The surface this binder covers is mostly helical, with a patch of aromatic and aliphatic side chains bordered by charged ones. It belongs to the MgsA AAA+ ATPase C-terminal domain-containing protein of Biomphalaria glabrata, and the binder is a 68-residue miniprotein. Every structure and binding effect described here is a computational prediction, not a measurement.

The target sequence: MRGSDASAALYWMTRMLEGGENPLFIARRLVIFASEDIGLADPAALNLAVATHQACQFIGMPECNLNLAHCVIYLARAPKSTEVLQALQAARKCVQSHQGALPPVPLHLRNAPNKFLKNLGNDLL

The starting binder: MSRRRRSSLVRWLAFAYIRREARRAGGRLTLGDISEADPAIAALLKRGELDPDAVEAELDRVRAERAR

Co-folded model of the target and the binder:
Amino acid sequence: MRGSDASAALYWMTRMLEGGENPLFIARRLVIFASEDIGLADPAALNLAVATHQACQFIGMPECNLNLAHCVIYLARAPKSTEVLQALQAARKCVQSHQGALPPVPLHLRNAPNKFLKNLGNDLL
Amino acid sequence: MSRRRRSSLVRWLAFAYIRREARRAGGRLTLGDISEADPAIAALLKRGELDPDAVEAELDRVRAERAR
């Protein structure tokens, strides 16, 4: 089944390139995917995606389609984890909840409104 | 619930393609239009591998961009 995911991803990449999409747009999205969906499950994924973006800049179409295909296949087959995305979202939510609070007394003098901010308050601001 | 999970890369590329087509159609592309015109998208929808509500949300987003 992992081979069919790679084939499907190549199909949609090819549909975009045949429609005239900028290869750098695709390469940028692969960099995002490497961190968002693969993350720490395969640390090499981000390096490959960034190298692919650079190769597309150096080479251009049509030859960089092979660099893109290489990266798409690798990322399609790689083990996946969203733990980095989830951690970032949790941190953002915590910061945004704190920013909506009333003008504060200094942080060390009040109760933290949630568990993430409580940990920040323990840093003895 | 428990359905064959297509990788998020495939969904991401398919959504990027749909967004591109919606912009080329001047923001007037409906889910029905694209599924009727594009057998590969219709197949993803039929197999439950592409969420029609998510596609509709993306089409609405393109419409909102153009109304600006």

Each variant edits the best binder so far, called the working design, and is compared with it.

## R20L

Binder R20, on the first helix, forms a salt bridge with target E21, hydrogen bonds to the backbone of target G19 and lies against target G20. Is the R20L variant predicted to bind more tightly than the starting design?

No, predicted binding is essentially unchanged, and the edit is set aside. Leucine rests against target M16, G19 and E21, so nonpolar packing may make up for the lost polar bonds.

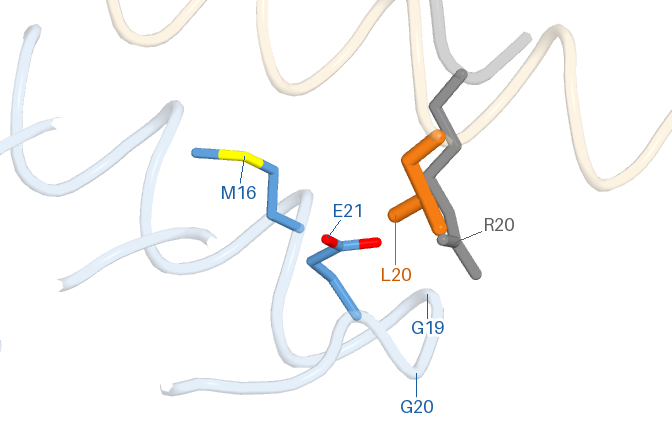
R20L beside target M16, G19, G20 and E21, with the old side chain gray, the new one orange and target residues blue. The close-ups each come from a single predicted structure, whose polar contacts are dashed; the text goes by what most predictions agree on, which may be fewer bonds.

## L9A/L44M

Binder L9, on the first helix, sits among target A9, F33, L75 and A76, while binder L44, on the third, touches target W12. Would L9A/L44M make a stronger or weaker binder?

Weaker, by prediction, and the variant has no reliable placement on the target. Alanine would probably leave the greasy pocket underfilled, though L44M may share the blame.

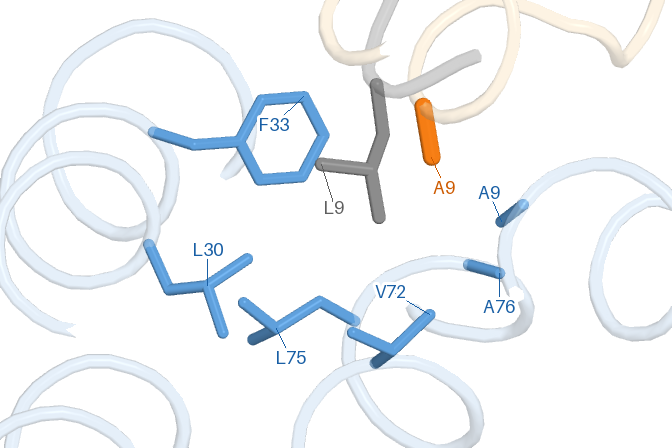
L9A with target A9, L30, F33, V72, L75 and A76.

## L13V/A40L

Binder L13, on the first helix, touches target A9, and binder A40, on the third, lies against target Y11 and W12. Does L13V/A40L improve or worsen binding?

It worsens predicted binding greatly, leaving no trustworthy bound structure. Valine shortens one side chain while leucine may crowd the target's rings, and this pair cannot separate the two effects.

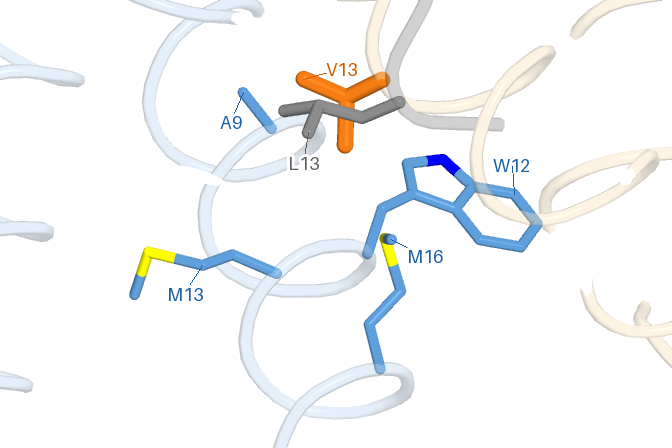
L13V with target A9, W12, M13 and M16.

## L9K/A40Q

Binder L9 occupies the pocket by target F33, and binder A40 meets target Y11 and W12. Does L9K/A40Q bind more tightly than the working design?

No, predicted binding is far weaker, and how the variant would sit is uncertain. Both edits bring polar groups to largely nonpolar contacts, where shedding water is likely to be costly.

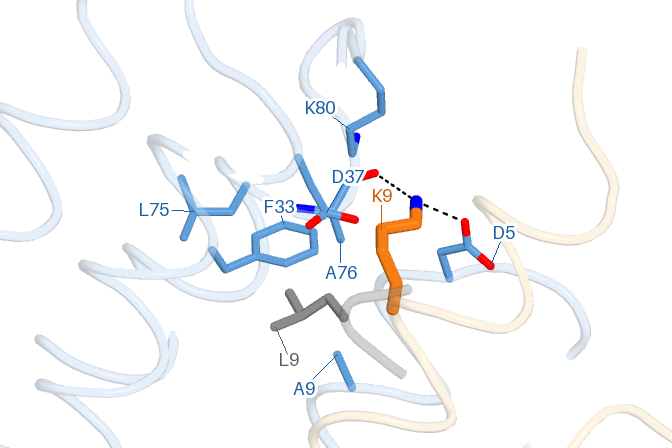
L9K with target D5, A9, F33, D37, L75, A76 and K80.

## L13Q/A40R

Binder L13 leans on target A9, and binder A40 on target Y11 and W12. Would you call L13Q/A40R a stronger or weaker binder?

Much weaker in the model, with no convincing binding position. Glutamine may be too polar for its surroundings, and arginine would put a long cation near target R15. Either could be responsible.

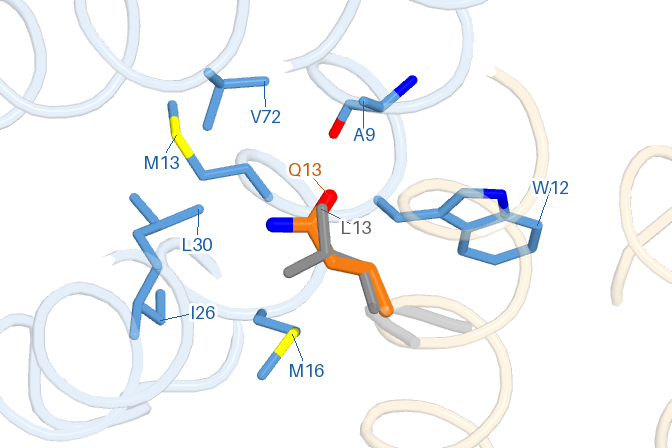
L13Q with target A9, W12, M13, M16, I26, L30 and V72.

## L9K

Here the only edit is at binder L9, the leucine surrounded by target A9, F33, L75 and A76. Does L9K improve or worsen binding?

It worsens predicted binding sharply, again without a dependable complex. Lysine is therefore enough to do the damage without A40Q, probably because this hydrophobic pocket offers little to compensate a buried charge.

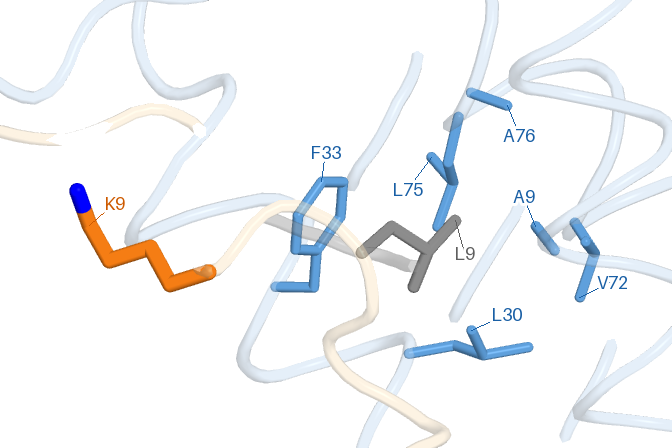
L9K, laid onto the earlier design's pose, with target A9, L30, F33, V72, L75 and A76.

## L13V

Binder L13, which contacts target A9, now changes alone. Does L13V bind more tightly than the working design?

No, predicted binding is far weaker, and the binder cannot be placed with confidence. Valine is hydrophobic too, so shape is the likely problem: it has less reach, and it branches next to the backbone, which suits a helix less well.

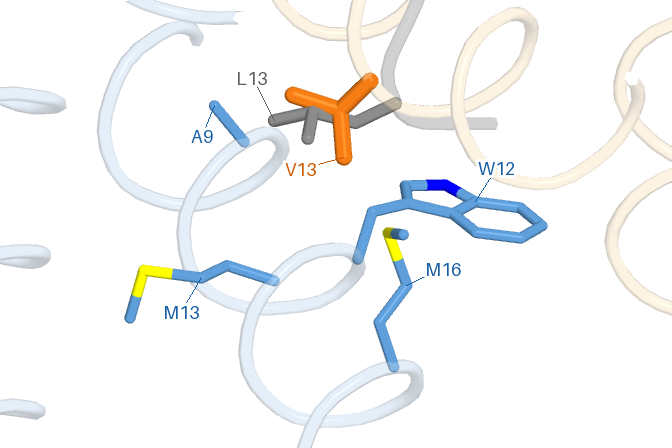
L13V with target A9, W12, M13 and M16.

## L13Y

If the same binder leucine beside target A9 became tyrosine, would L13Y be a stronger or weaker binder?

Neither; predicted binding is comparable, and the working design keeps leucine. Tyrosine reaches target W12, M13, M16, I26 and R29 and hydrogen bonds to the backbone of I26. Nearby, binder L9 trades target A9 for L30. There appears to be room for a ring, but the extra contacts bring no clear gain, and they don't reveal why.

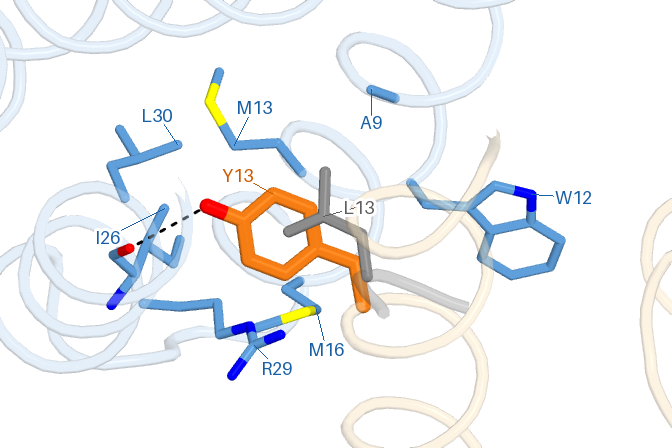
L13Y with target A9, W12, M13, M16, I26, R29 and L30.

## R6Y

Binder R6, in the loop before the first helix, forms a salt bridge with target D5. Does R6Y improve or worsen binding?

It improves predicted binding greatly, and R6Y enters the working design. Tyrosine lies against target A8, and neighboring binder S7 gains a hydrogen bond to target D5. A ring covering a small nonpolar patch, with serine taking over the aspartate, may be worth more than a flexible arginine's salt bridge.

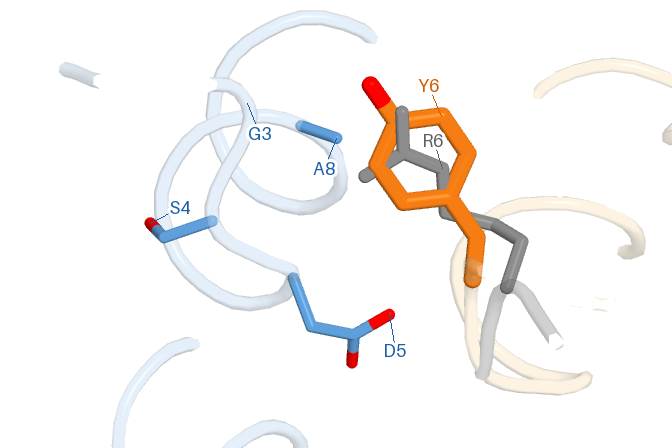
R6Y with target G3, S4, D5 and A8.

## V10L/R20K

Binder V10, on the first helix, nestles against target D5, A8 and A9, while binder R20 bonds to target G19 and E21. Does V10L/R20K bind more tightly than the new working design?

No, predicted binding is far weaker, and no bound arrangement is credible. Since position 20 has already tolerated leucine, suspicion falls on extra bulk at position 10, although neither edit is isolated.

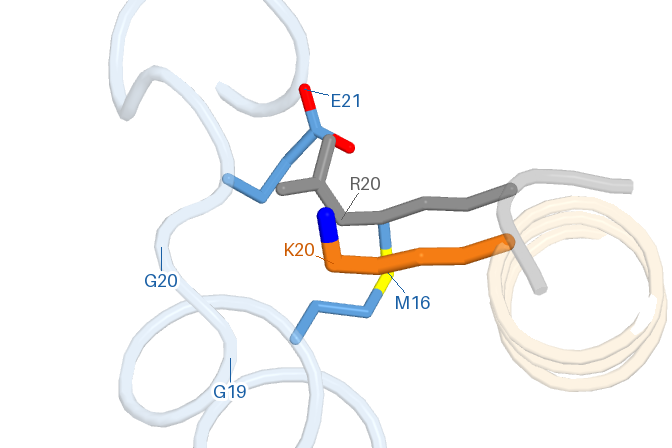
R20K with target M16, G19, G20 and E21.

## L9I/I41W

In the working design, binder L9 contacts target A9 and F33, and binder I41, on the third helix, contacts target W12. Would L9I/I41W be stronger or weaker?

Far weaker, the prediction says. Isoleucine touches target F33 and L75, and the new tryptophan still meets target W12. The contacts alone don't explain the drop, though altered branching or the much larger ring could spoil the fit.

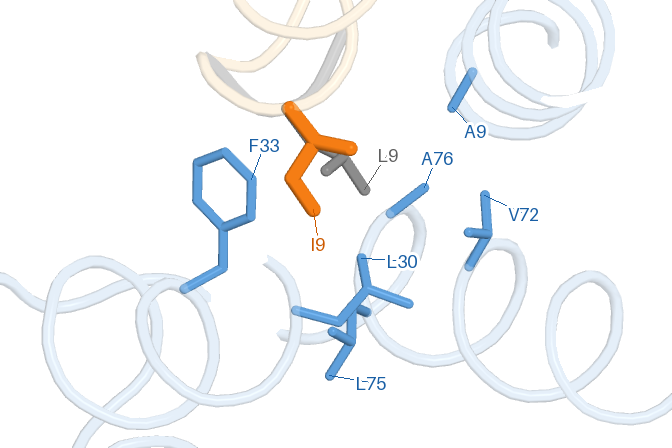
L9I with target A9, L30, F33, V72, L75 and A76.

## V10L/A14N

Binder V10 sits against target D5, A8 and A9, and one helical turn along, binder A14 faces target W12. Does V10L/A14N improve or worsen binding?

It worsens predicted binding severely. Leucine keeps target A8 and A9, and asparagine hydrogen bonds to target W12, but the binder shifts. Its Y6 leaves target A8, and its S7 loses its bonds to target D5. Larger side chains on this close-fitting face may push the loop away.

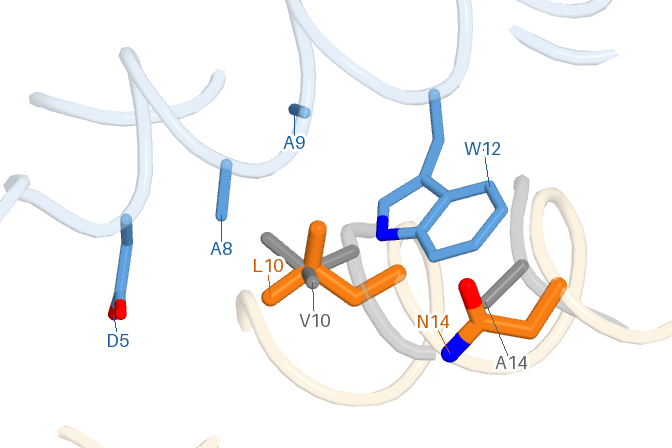
V10L/A14N with target D5, A8, A9 and W12.

## R20L with Y6 present

Binder R20 still pairs with target E21 and bonds to the backbone of target G19. Does R20L bind more tightly now that the working design carries R6Y?

No, predicted binding is again about the same, so arginine stays. Leucine settles against target M16 and G19, in what looks like another even exchange of polar bonds for packing.

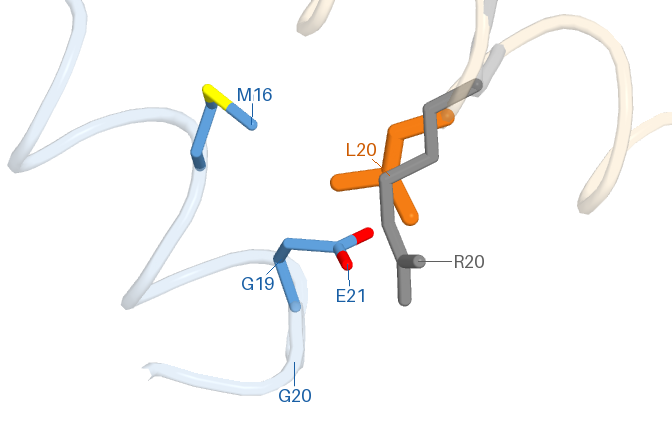
R20L with target M16, G19, G20 and E21.

## A40M/I41V

Binder A40 touches target Y11 and W12, and binder I41 also touches that tryptophan. Would A40M/I41V give a stronger or weaker binder?

A weaker one, as modelled. Both new residues keep the same partners, and binder D38 even gains contacts with target Y11 and W12. The contacts offer no clear explanation, though moving bulk from position 41 to 40 may seat the helix less well.

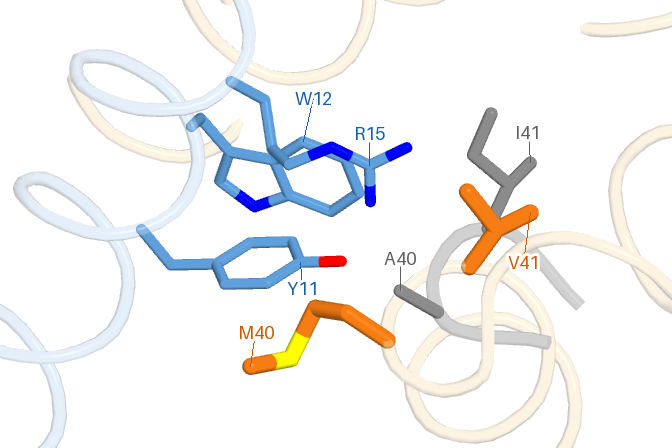
A40M/I41V with target Y11, W12 and R15.

## S8R/E49D

Binder S8, early in the first helix, hydrogen bonds to target D37. Binder E49 is in a loop and has no lasting target contact. Does S8R/E49D improve or worsen binding?

It improves predicted binding, and both edits join the working design. Arginine forms salt bridges with target E36 and D37, despite coming close to positively charged target R29. Binder D49 still makes no steady contact. The acidic pair is the likeliest source of the gain, but neither edit is tried alone.

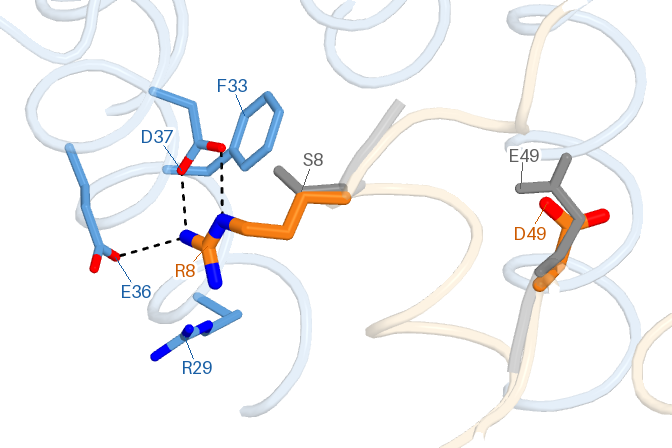
S8R/E49D with target R29, F33, E36 and D37.

## R20L/L44Y

Binder R20 bonds to target E21 and the backbone of target G19 and G20, while binder L44 rests on target W12. Does R20L/L44Y bind more tightly than the working design?

Yes, it is predicted to bind more tightly, and both edits are kept. Leucine meets target M16, G19 and E21. Tyrosine packs against target W12 and adds a hydrogen bond to it, while binder A40 loses touch with target Y11. R20L was neutral in earlier designs, which points toward the tyrosine without proving it.

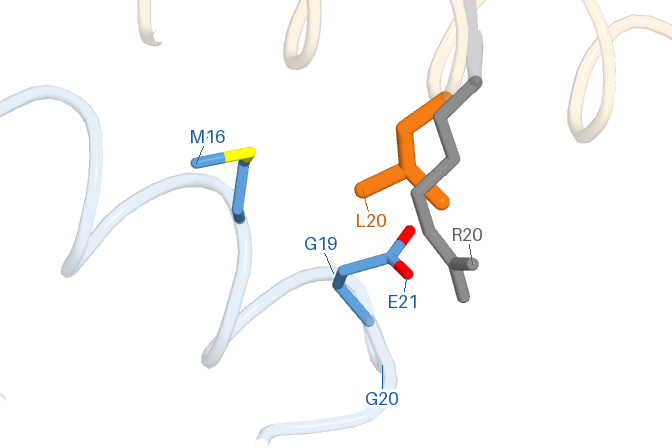
R20L with target M16, G19, G20 and E21.

## D38A/Y44Q

Binder D38, in the loop before the third helix, forms a salt bridge with target R15, and binder Y44 holds target W12. Would you call D38A/Y44Q stronger or weaker?

Much weaker, by prediction. Neither replacement keeps a steady contact, and the binder moves: its A40 and I41 leave target W12, and its P52 and V55 arrive there instead. The salt bridge and the ring probably help position the third helix, though their shares are unknown.

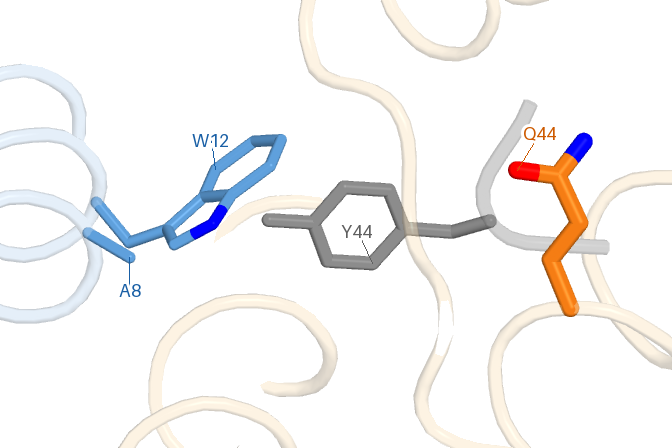
Y44Q with target A8 and W12.

## Y6L/R24F

Binder Y6 now lies against target D5 and A8, while binder R24, on the first helix, only grazes target G19. Does Y6L/R24F improve or worsen binding?

It worsens predicted binding substantially. Leucine makes no lasting contact, and binder S7 loses its backbone hydrogen bond to target D5. Phenylalanine remains as peripheral as the arginine was. That suggests position 6 needs more than hydrophobicity, although R24F could contribute.

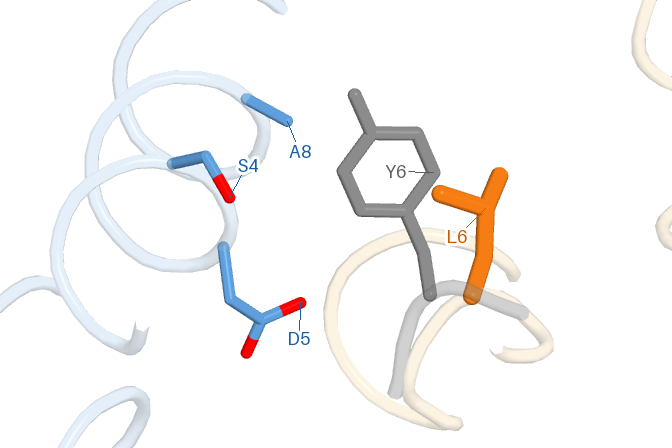
Y6L with target S4, D5 and A8.

## Y6H/L13I

Binder Y6 covers target D5 and A8, and binder L13 contacts target A9 and M16. Does Y6H/L13I bind more tightly than the working design?

No, predicted binding is far weaker. Histidine only brushes target S4, D5 and A8. Isoleucine keeps target A9 but swaps M16 for W12, and binder L9 loses target A9. The smaller ring may cover too little, and isoleucine branches near the backbone as valine does, so both edits are suspects.

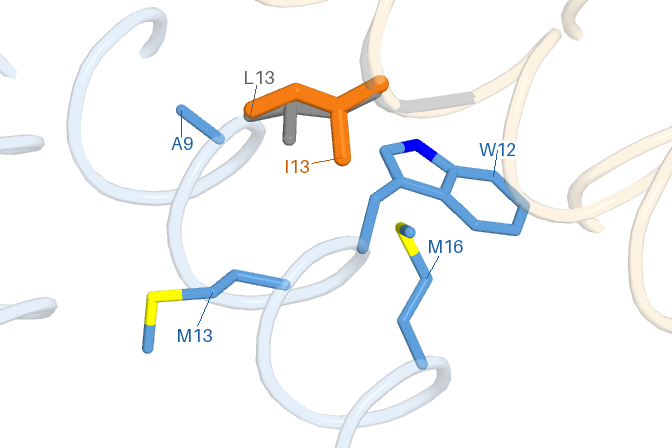
L13I with target A9, W12, M13 and M16.

## What this target wants

The best design overall carries R6Y/S8R/R20L/L44Y/E49D. It is predicted to bind far better than the start, with a confidently modelled interface.

Its sequence: MSRRRYSRLVRWLAFAYIRLEARRAGGRLTLGDISEADPAIAAYLKRGDLDPDAVEAELDRVRAERAR

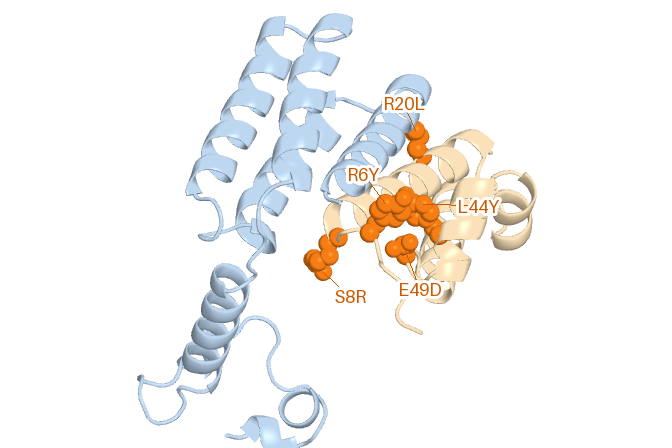
The final complex, with the target pale blue, the binder pale orange and side chains that differ from the start as orange spheres.

The predictions favor a closely fitted hydrophobic face on the binder's first helix. That means leucine at position 9 for the pocket of target A9, F33, L75 and A76, and leucine or tyrosine at 13. Compact V10 and A14 complete the face, with the evidence for them coming from paired edits. Binder W12, against target F25 and R29, and binder Y17, against target W12, R15 and M16, also line the interface but were never varied.

At the edges, the clearest predicted gain comes from tyrosine at binder position 6, over target A8, with binder S7 bonding to target D5. Paired edits support arginine at 8 facing target E36 and D37, and tyrosine at 44 alongside binder A40 and I41 around target W12. They also support keeping binder D38 opposite target R15. Position 20 accepts arginine or leucine.

The predictions argue most directly against lysine at binder position 9 and valine at 13. Variants with a larger residue at 10, 14 or 40, or with leucine or histidine in place of Y6, also fare worse, though always alongside another edit. Throughout, how well a side chain fits seems to matter more than how many contacts it adds.